Designing a nanobody against a Prevotella anti-sigma factor antagonist

The target was an anti-sigma factor antagonist from Prevotella sp.: MFKITLSEQTEKLVFILVGDLDNAASPEAARGFEPVFERTDCNVLIDCTELNYISSSGLRILLNLYKHTHANHHWVTLKGMSNEVREVLVLGGFLQLFLTED

The starting nanobody, numbered sequentially along its chain, was: DVQLVESGGGLVQAGGSLRLSCAASGFSISETNMYWGRQAPGKGREWVSGIQAVGDSTAYASSVKGRFTISRDNAKNTLYLQMNNLKPEDTALYYCVKEGPLDTDDLDLVYELIYWGQGTQVTVSS

Structure prediction before any mutation:
């Protein structure tokens, strides 16, 4: 299944993703990320440590986060990606849009 | 036209320092986030450091934090990367990177959101 949690919202917004961000989970993920689009003043960190999978609709959600944050001169950091998730982002050219952390 | 020209690379012994420069034209570096990326032999591209347009906040990959410093000179439209205490694993082609226009929803065109320079080679000998 899929779960998204907003775990910090002071100087930056921190989200924790758990499970599979597939097509079925994408509406829930989009709703969970809504706080990003209500602000123009913060960076975003997405903790992917427990994220097992991401589909094309999940990638579109990440693209929208990128577009919003970068239009406001902020950025998105992806933390703790599995090799599987990282390879999906590499193949699409998406990994280059984001800062990364272990 | 957006143009990014990197310079300052070279051969250096481990423990040494280099300063990379990126001369930008066709846009103002003060109005966009700017980055340094690198690609080591046989590996994919990775980001190294970024500097925000707003507030000049900086971020670094964990492997370079404390050793590398990103900066910019808005009057010269030039981005810099000061690299200290260089290690053999820092050997890579280093790229100046600019975010591109943010107006596409086409996943197949994501790569057009990012402008990369031609790169400058840094080689660190042991």
């Amino acid at each position: 299944m899929f779960k998204i949690t907003l775990s910090e919202q002071t100087e930056k917004l921190v989200f924790i993703l758990v499970g599979d961000l597939d097509n079925a989970a994408s509406p829930e993920a989009a709703r969970g990320f809504e706080p990003v689009f209500e602000r123009t003043d913060c960076n975003v960190l997405i903790d992917c440590t427990e994220l097992n999978y991401i589909s094309s609709s999940g990638l579109r959600i990440l693209l929208n986060l990128y577009k919003h944050t970068h239009a406001n001169h902020h950025w998105v950091t992806l933390k703790g990606m599995s090799n599987e998730v990282r390879e999906v982002l590499v193949l699409g050219g998406f990994l280059q849009l984001f800062l990364t952390e272990d | 036209d957006v143009q990014l020209v990197e310079s300052g690379g070279g051969l250096v012994q481990a423990g040494g320092s280099l300063r990379l420069s990126c001369a930008a034209s066709g846009f103002s570096i003060s109005e966009t986030n700017m980055y340094w990326g690198r690609q080591a032999p046989g590996k994919g591209r990775e980001w190294v450091s970024g500097i925000q347009a707003v507030g000049d906040s900086t971020a670094y990959a964990s492997s370079v934090k404390g050793r590398f410093t990103i900066s910019r000179d808005n009057a010269k439209n030039t981005l810099y990367l000061q690299m200290n205490n260089l290690k053999p694993e820092d050997t890579a082609l280093y790229y100046c990177v600019k975010e591109g226009p943010l107006d596409t929803d086409d996943l197949d065109l994501v790569y057009e959101l990012i402008y990369w320079g031609q790169g400058t080679q840094v080689t660190v000998s042991s």

All structures and effects on binding were computed rather than measured.

The first design combined Y35H, A53L and I114M, and its predicted target engagement fell below that of the start. In the starting nanobody, Y35 in CDR1 hydrogen-bonded to target H70 and lay against target W75 and L99. A53 in CDR2 touched target H73, and I114 in CDR3 touched target L97. The variant could not be placed reliably, so no single lost contact could be blamed. The starting sequence remained the current lead.

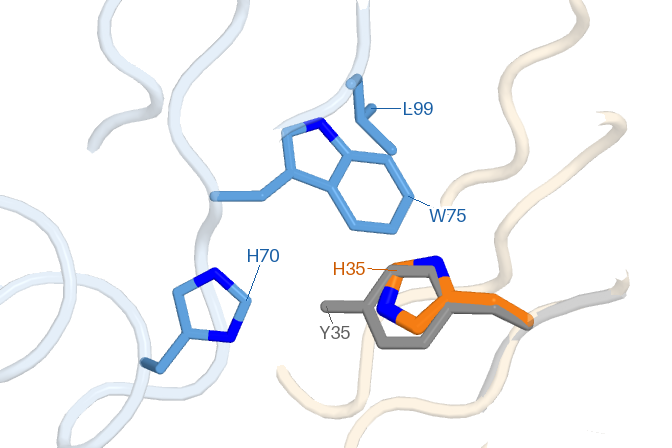
Y35H overlaid on the earlier pose near target H70, W75 and L99, with the old side chain gray, the new one orange and target residues blue. Here and below, any dashes link polar atoms that lie close in one sampled model; the text goes by what most predictions agree on, which may be fewer bonds.

Y35T, S57W and L113M together were a likely setback. Threonine lacks the ring and reach of Y35, while tryptophan added bulk where S57 in CDR2 had only grazed target W75. L113 in CDR3 had rested against target Y66 and L97. No dependable pose emerged to separate these effects.

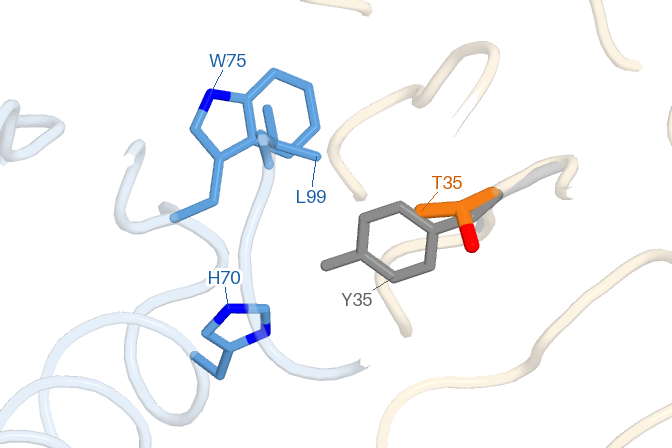
Y35T overlaid on the earlier pose near target H70, W75 and L99.

Bearing G50M, S57Y and E99S, the nanobody was predicted to bind less strongly. Two small CDR2 residues at the edge of target W75 became large, and E99 in CDR3, which had hydrogen-bonded to target H70, was shortened. Crowding was a possible cause, but the binding geometry was uncertain.

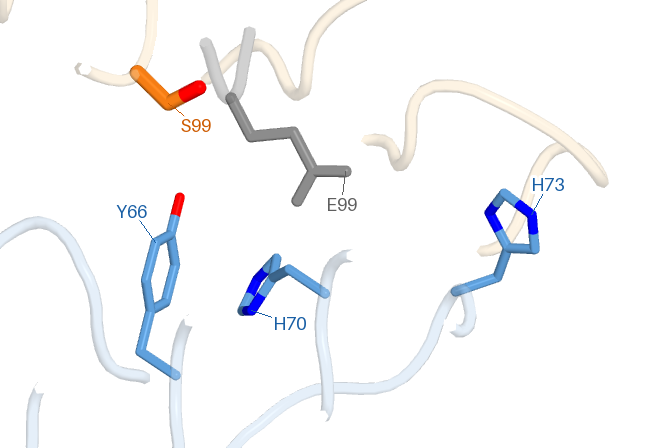
E99S with target Y66, H70 and H73.

Q52N, A53P and L113A improved predicted engagement, and this design became the current lead. Q52 in CDR2 had hydrogen-bonded to target N43 and touched target H74 and W75. In a shifted pose, the shorter N52 joined P53 against target H73, while A113 gave up the leucine's contacts with target Y66 and L97. Proline may have steadied CDR2, although this design alone could not assign the credit.

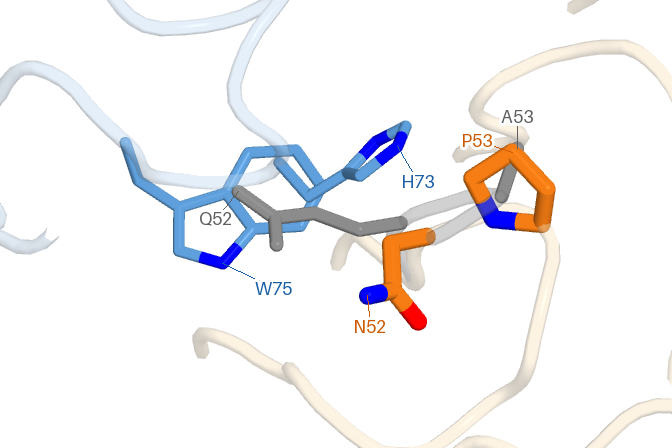
Q52N and A53P near target H73 and W75, with the old binder overlaid on the new pose.

The reversion P53A was a predicted step backward. Alanine still touched target H73, but the surroundings rearranged: binder N52 gained contact with target W75 while binder W47 and S57 lost theirs. This suggested that proline contributed something beyond touching the histidine, perhaps through its ring's restraint of the backbone. P53 was kept.

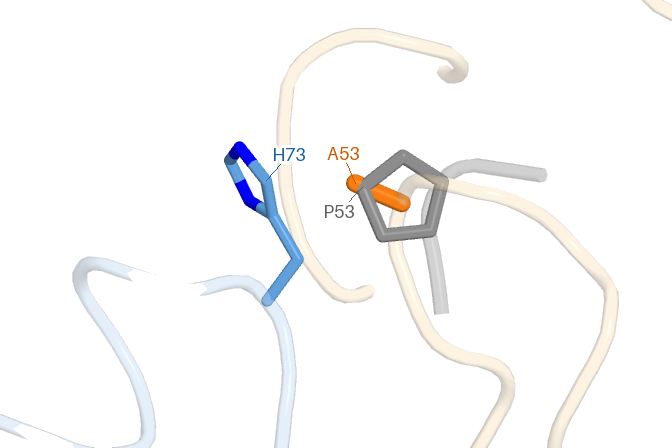
P53A beside target H73, with the old binder overlaid on the new pose.

With T58L in CDR2, the nanobody was expected to bind about as strongly as the current lead. Both side chains only brushed target W75, so the more hydrophobic leucine apparently had little surface to bury. It was not retained.

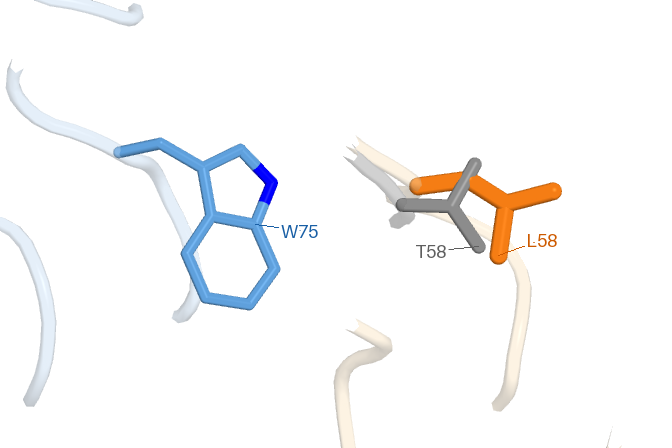
T58L beside target W75.

A59Y, E99P and I114V raised modelled engagement, and all three were carried forward. Like the alanine before it, Y59 in CDR2 lay against target W75 and L99, but it offered a broad aromatic face and added a hydrogen bond to the backbone of target T100. P99 stayed against target H70 without the glutamate's hydrogen bonds to target Y66 and H70. V114 met target Q96, whereas I114 had by then only skimmed target Y66 and L97. The pose also shifted, so the gain belonged to the combination.

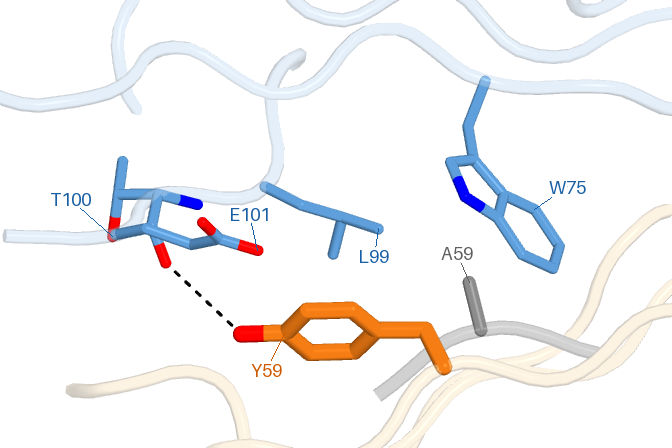
A59Y with target W75, L99, T100 and E101.

L107W in CDR3 was likely a wash. Leucine already contacted target R60 and F94, and tryptophan additionally reached target L63. The site seemed to accept a larger hydrophobic group without rewarding it, and L107 stayed.

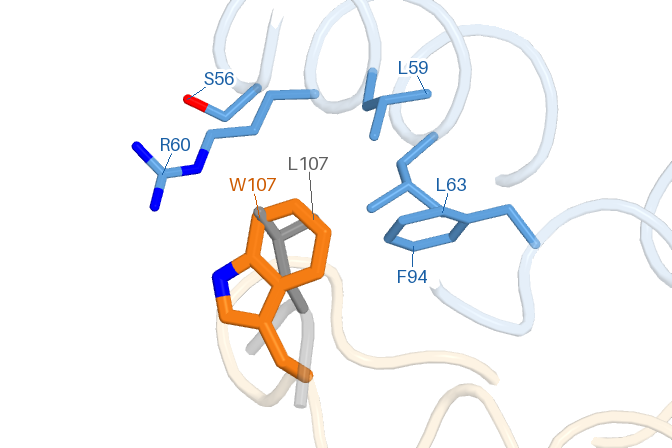
L107W among target S56, L59, R60, L63 and F94.

Carrying P53E, the nanobody was predicted to bind more weakly. Glutamate lay against target H73 just as proline had, so the contacts did not explain the decline. Loss of backbone restraint would fit both this result and the alanine reversion.

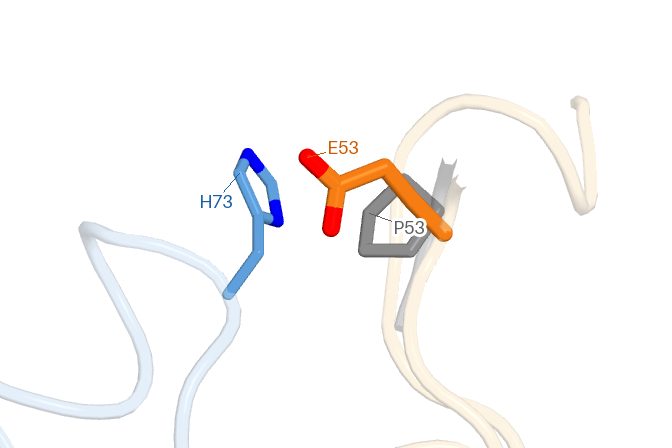
P53E beside target H73.

Y59K, L102F and L107S sharply reduced computed engagement and left no reliable pose. Lysine put a charge where Y59 had covered target W75 and L99. In CDR3, phenylalanine enlarged L102, which had touched target Y66, and serine removed the hydrophobic side chain that had met target R60 and F94. Any of the three could have contributed.

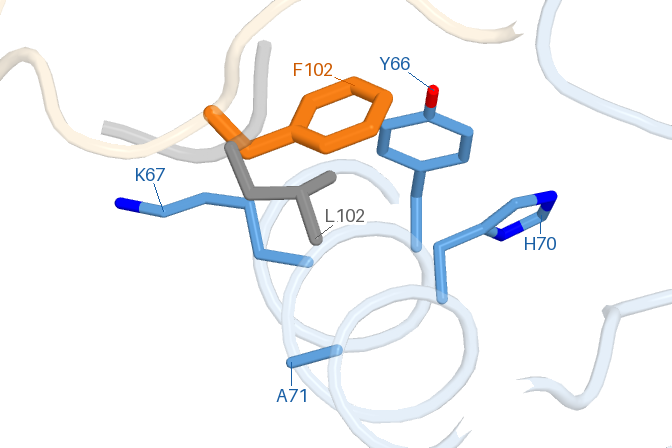
L102F overlaid on the earlier pose near target Y66, K67, H70 and A71.

Y59F was predicted to make little difference. Phenylalanine preserved the contacts with target W75 and L99 but, lacking a hydroxyl, lost the hydrogen bond to the backbone of target T100. That bond therefore appeared dispensable. The current lead kept Y59.

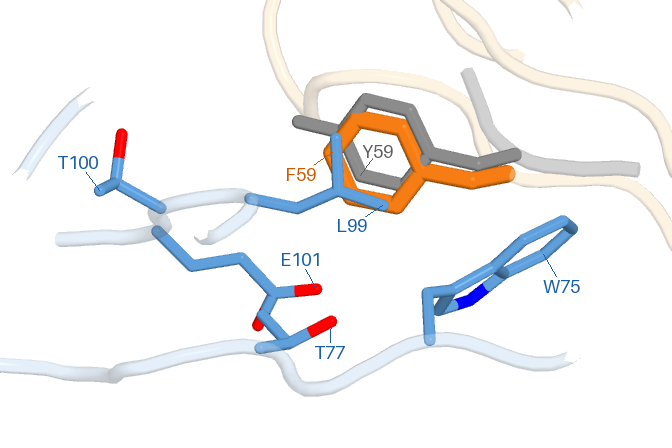
Y59F with target W75, L99 and T100.

Bearing Y59S, the nanobody was expected to bind less strongly. Serine hydrogen-bonded to target T100 but no longer covered target W75 and L99. The pose shifted, and binder N33 in CDR1 lost its contacts with target H73 and H74. Read alongside Y59F, this implied that the ring mattered more than the hydroxyl.

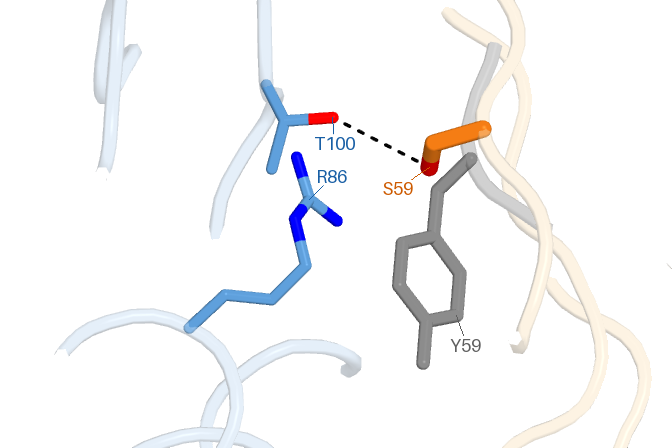
Y59S near target R86 and T100, with the old binder overlaid on the new pose.

Y111G in CDR3 greatly improved predicted engagement, making this design the current lead. Tyrosine had leaned on target G92, and glycine dropped that contact while preserving the backbone hydrogen bond to target Q96. Binder Y59 also lost its bond to target T100. No new contact accounted for the gain. Glycine may have relieved crowding or allowed a backbone conformation that is costly for other residues.

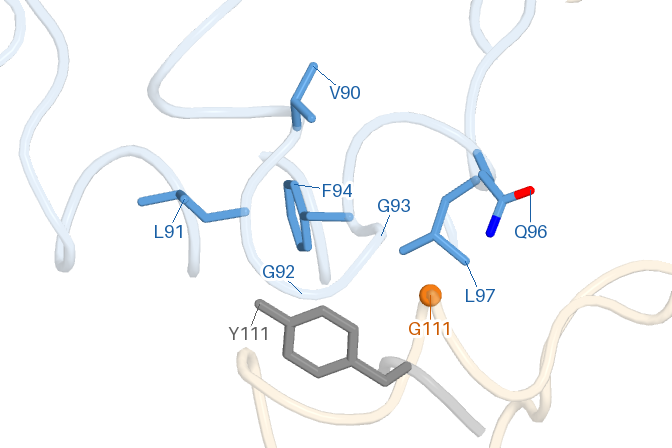
Y111G near target G92, G93, F94, Q96 and L97.

Y35E, L102Y and D105E were likely a major setback. Y35 had hydrogen-bonded to target H70 and touched target L99, while L102 had nestled among target Y66, H70 and A71. D105 in CDR3 had formed a salt bridge with target K67 and a backbone hydrogen bond to target R60. The mutations replaced a ring with a charge, enlarged the leucine and lengthened the acid. With no trustworthy pose, their separate roles were unresolved.

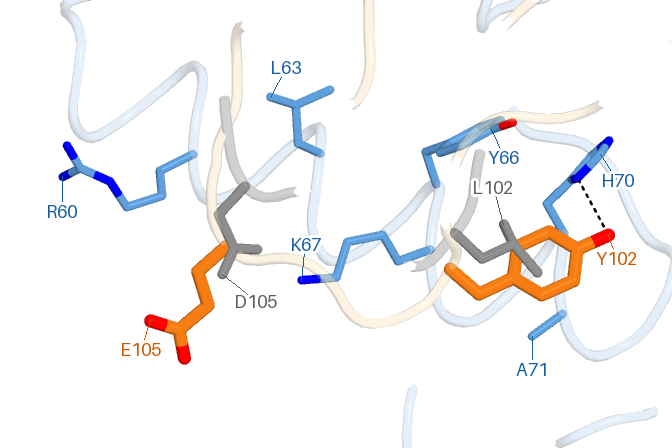
L102Y and D105E near target R60, Y66, K67, H70 and A71.

With P53A introduced into the current lead, the nanobody was predicted to bind far less strongly. Alanine again kept the contact with target H73, but binder N52 rearranged, binder N33 left target W75, and the backbone of binder G100 lost its hydrogen bond to target Y66. Proline thus seemed to help organize the interface beyond its own loop.

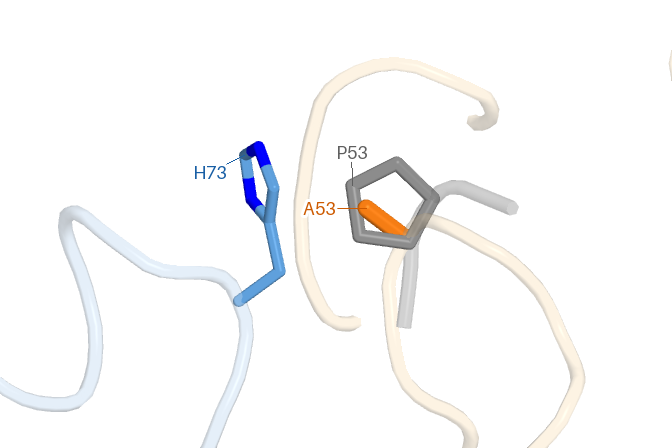
P53A beside target H73.

G111N lowered modelled engagement by a large margin. The backbone hydrogen bond to target Q96 survived, but binder G100 lost its bond to target Y66, and binder L102 traded target H70 and A71 for target L63. Recovery of the bond from binder Y59 to target T100 did not compensate. Since tyrosine and asparagine both fared much worse than glycine, the absence of a side chain was probably what mattered.

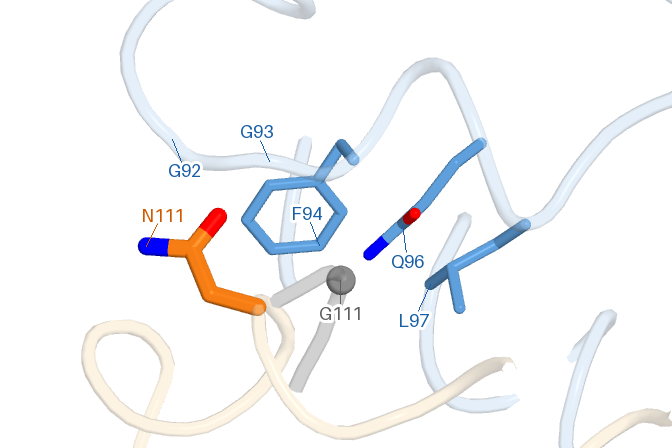
G111N near target G92, G93, F94, Q96 and L97.

S57N was a predicted improvement and was retained. Serine had hydrogen-bonded to target N43. Asparagine kept that bond, added another to the backbone of target H73, and settled against target W75. Its longer side chain, with an amide that both donates and accepts hydrogen bonds, plausibly bridged partners that serine could not span.

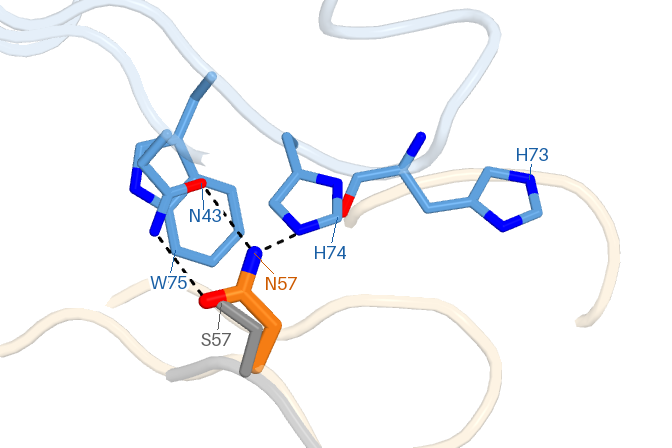
S57N with target N43, H73, H74 and W75.

The best design overall carried Q52N, A53P, S57N, A59Y, E99P, Y111G, L113A and I114V. It had a confidently modelled interface and was predicted to bind far better than the start. Its sequence was: DVQLVESGGGLVQAGGSLRLSCAASGFSISETNMYWGRQAPGKGREWVSGINPVGDNTYYASSVKGRFTISRDNAKNTLYLQMNNLKPEDTALYYCVKPGPLDTDDLDLVGEAVYWGQGTQVTVSS

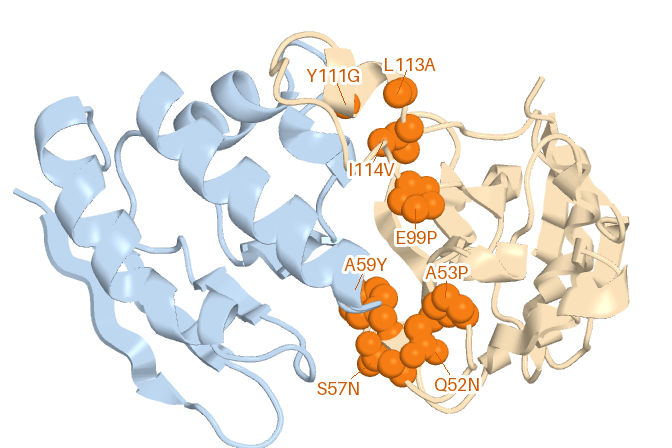
The final complex, with the target pale blue, the binder pale orange and side chains that differ from the start shown as orange spheres.

Against this target, the predictions favored proline at binder position 53 beside target H73, asparagine at 57 between target N43 and H73, and an aromatic ring at 59 over target W75 and L99. They strongly favored glycine at binder position 111, with its backbone bonded to target Q96. Single mutations supported each of these preferences.

The modelled interface also rested on binder Y35 against target H70 and W75, binder L102 against target Y66, H70 and A71, and the acidic binder D105 paired with target K67. Hydrophobic binder residues L107 and V110 covered target L63 and F94, and the nanobody's framework W47 lay on target F98 and L99. The case for keeping these was less direct, coming mainly from contacts and combined mutations. Extra bulk at binder positions 58 and 107 brought no predicted benefit. The changes most clearly disfavored in the binder were replacing P53, removing the ring at 59 and adding a side chain at 111.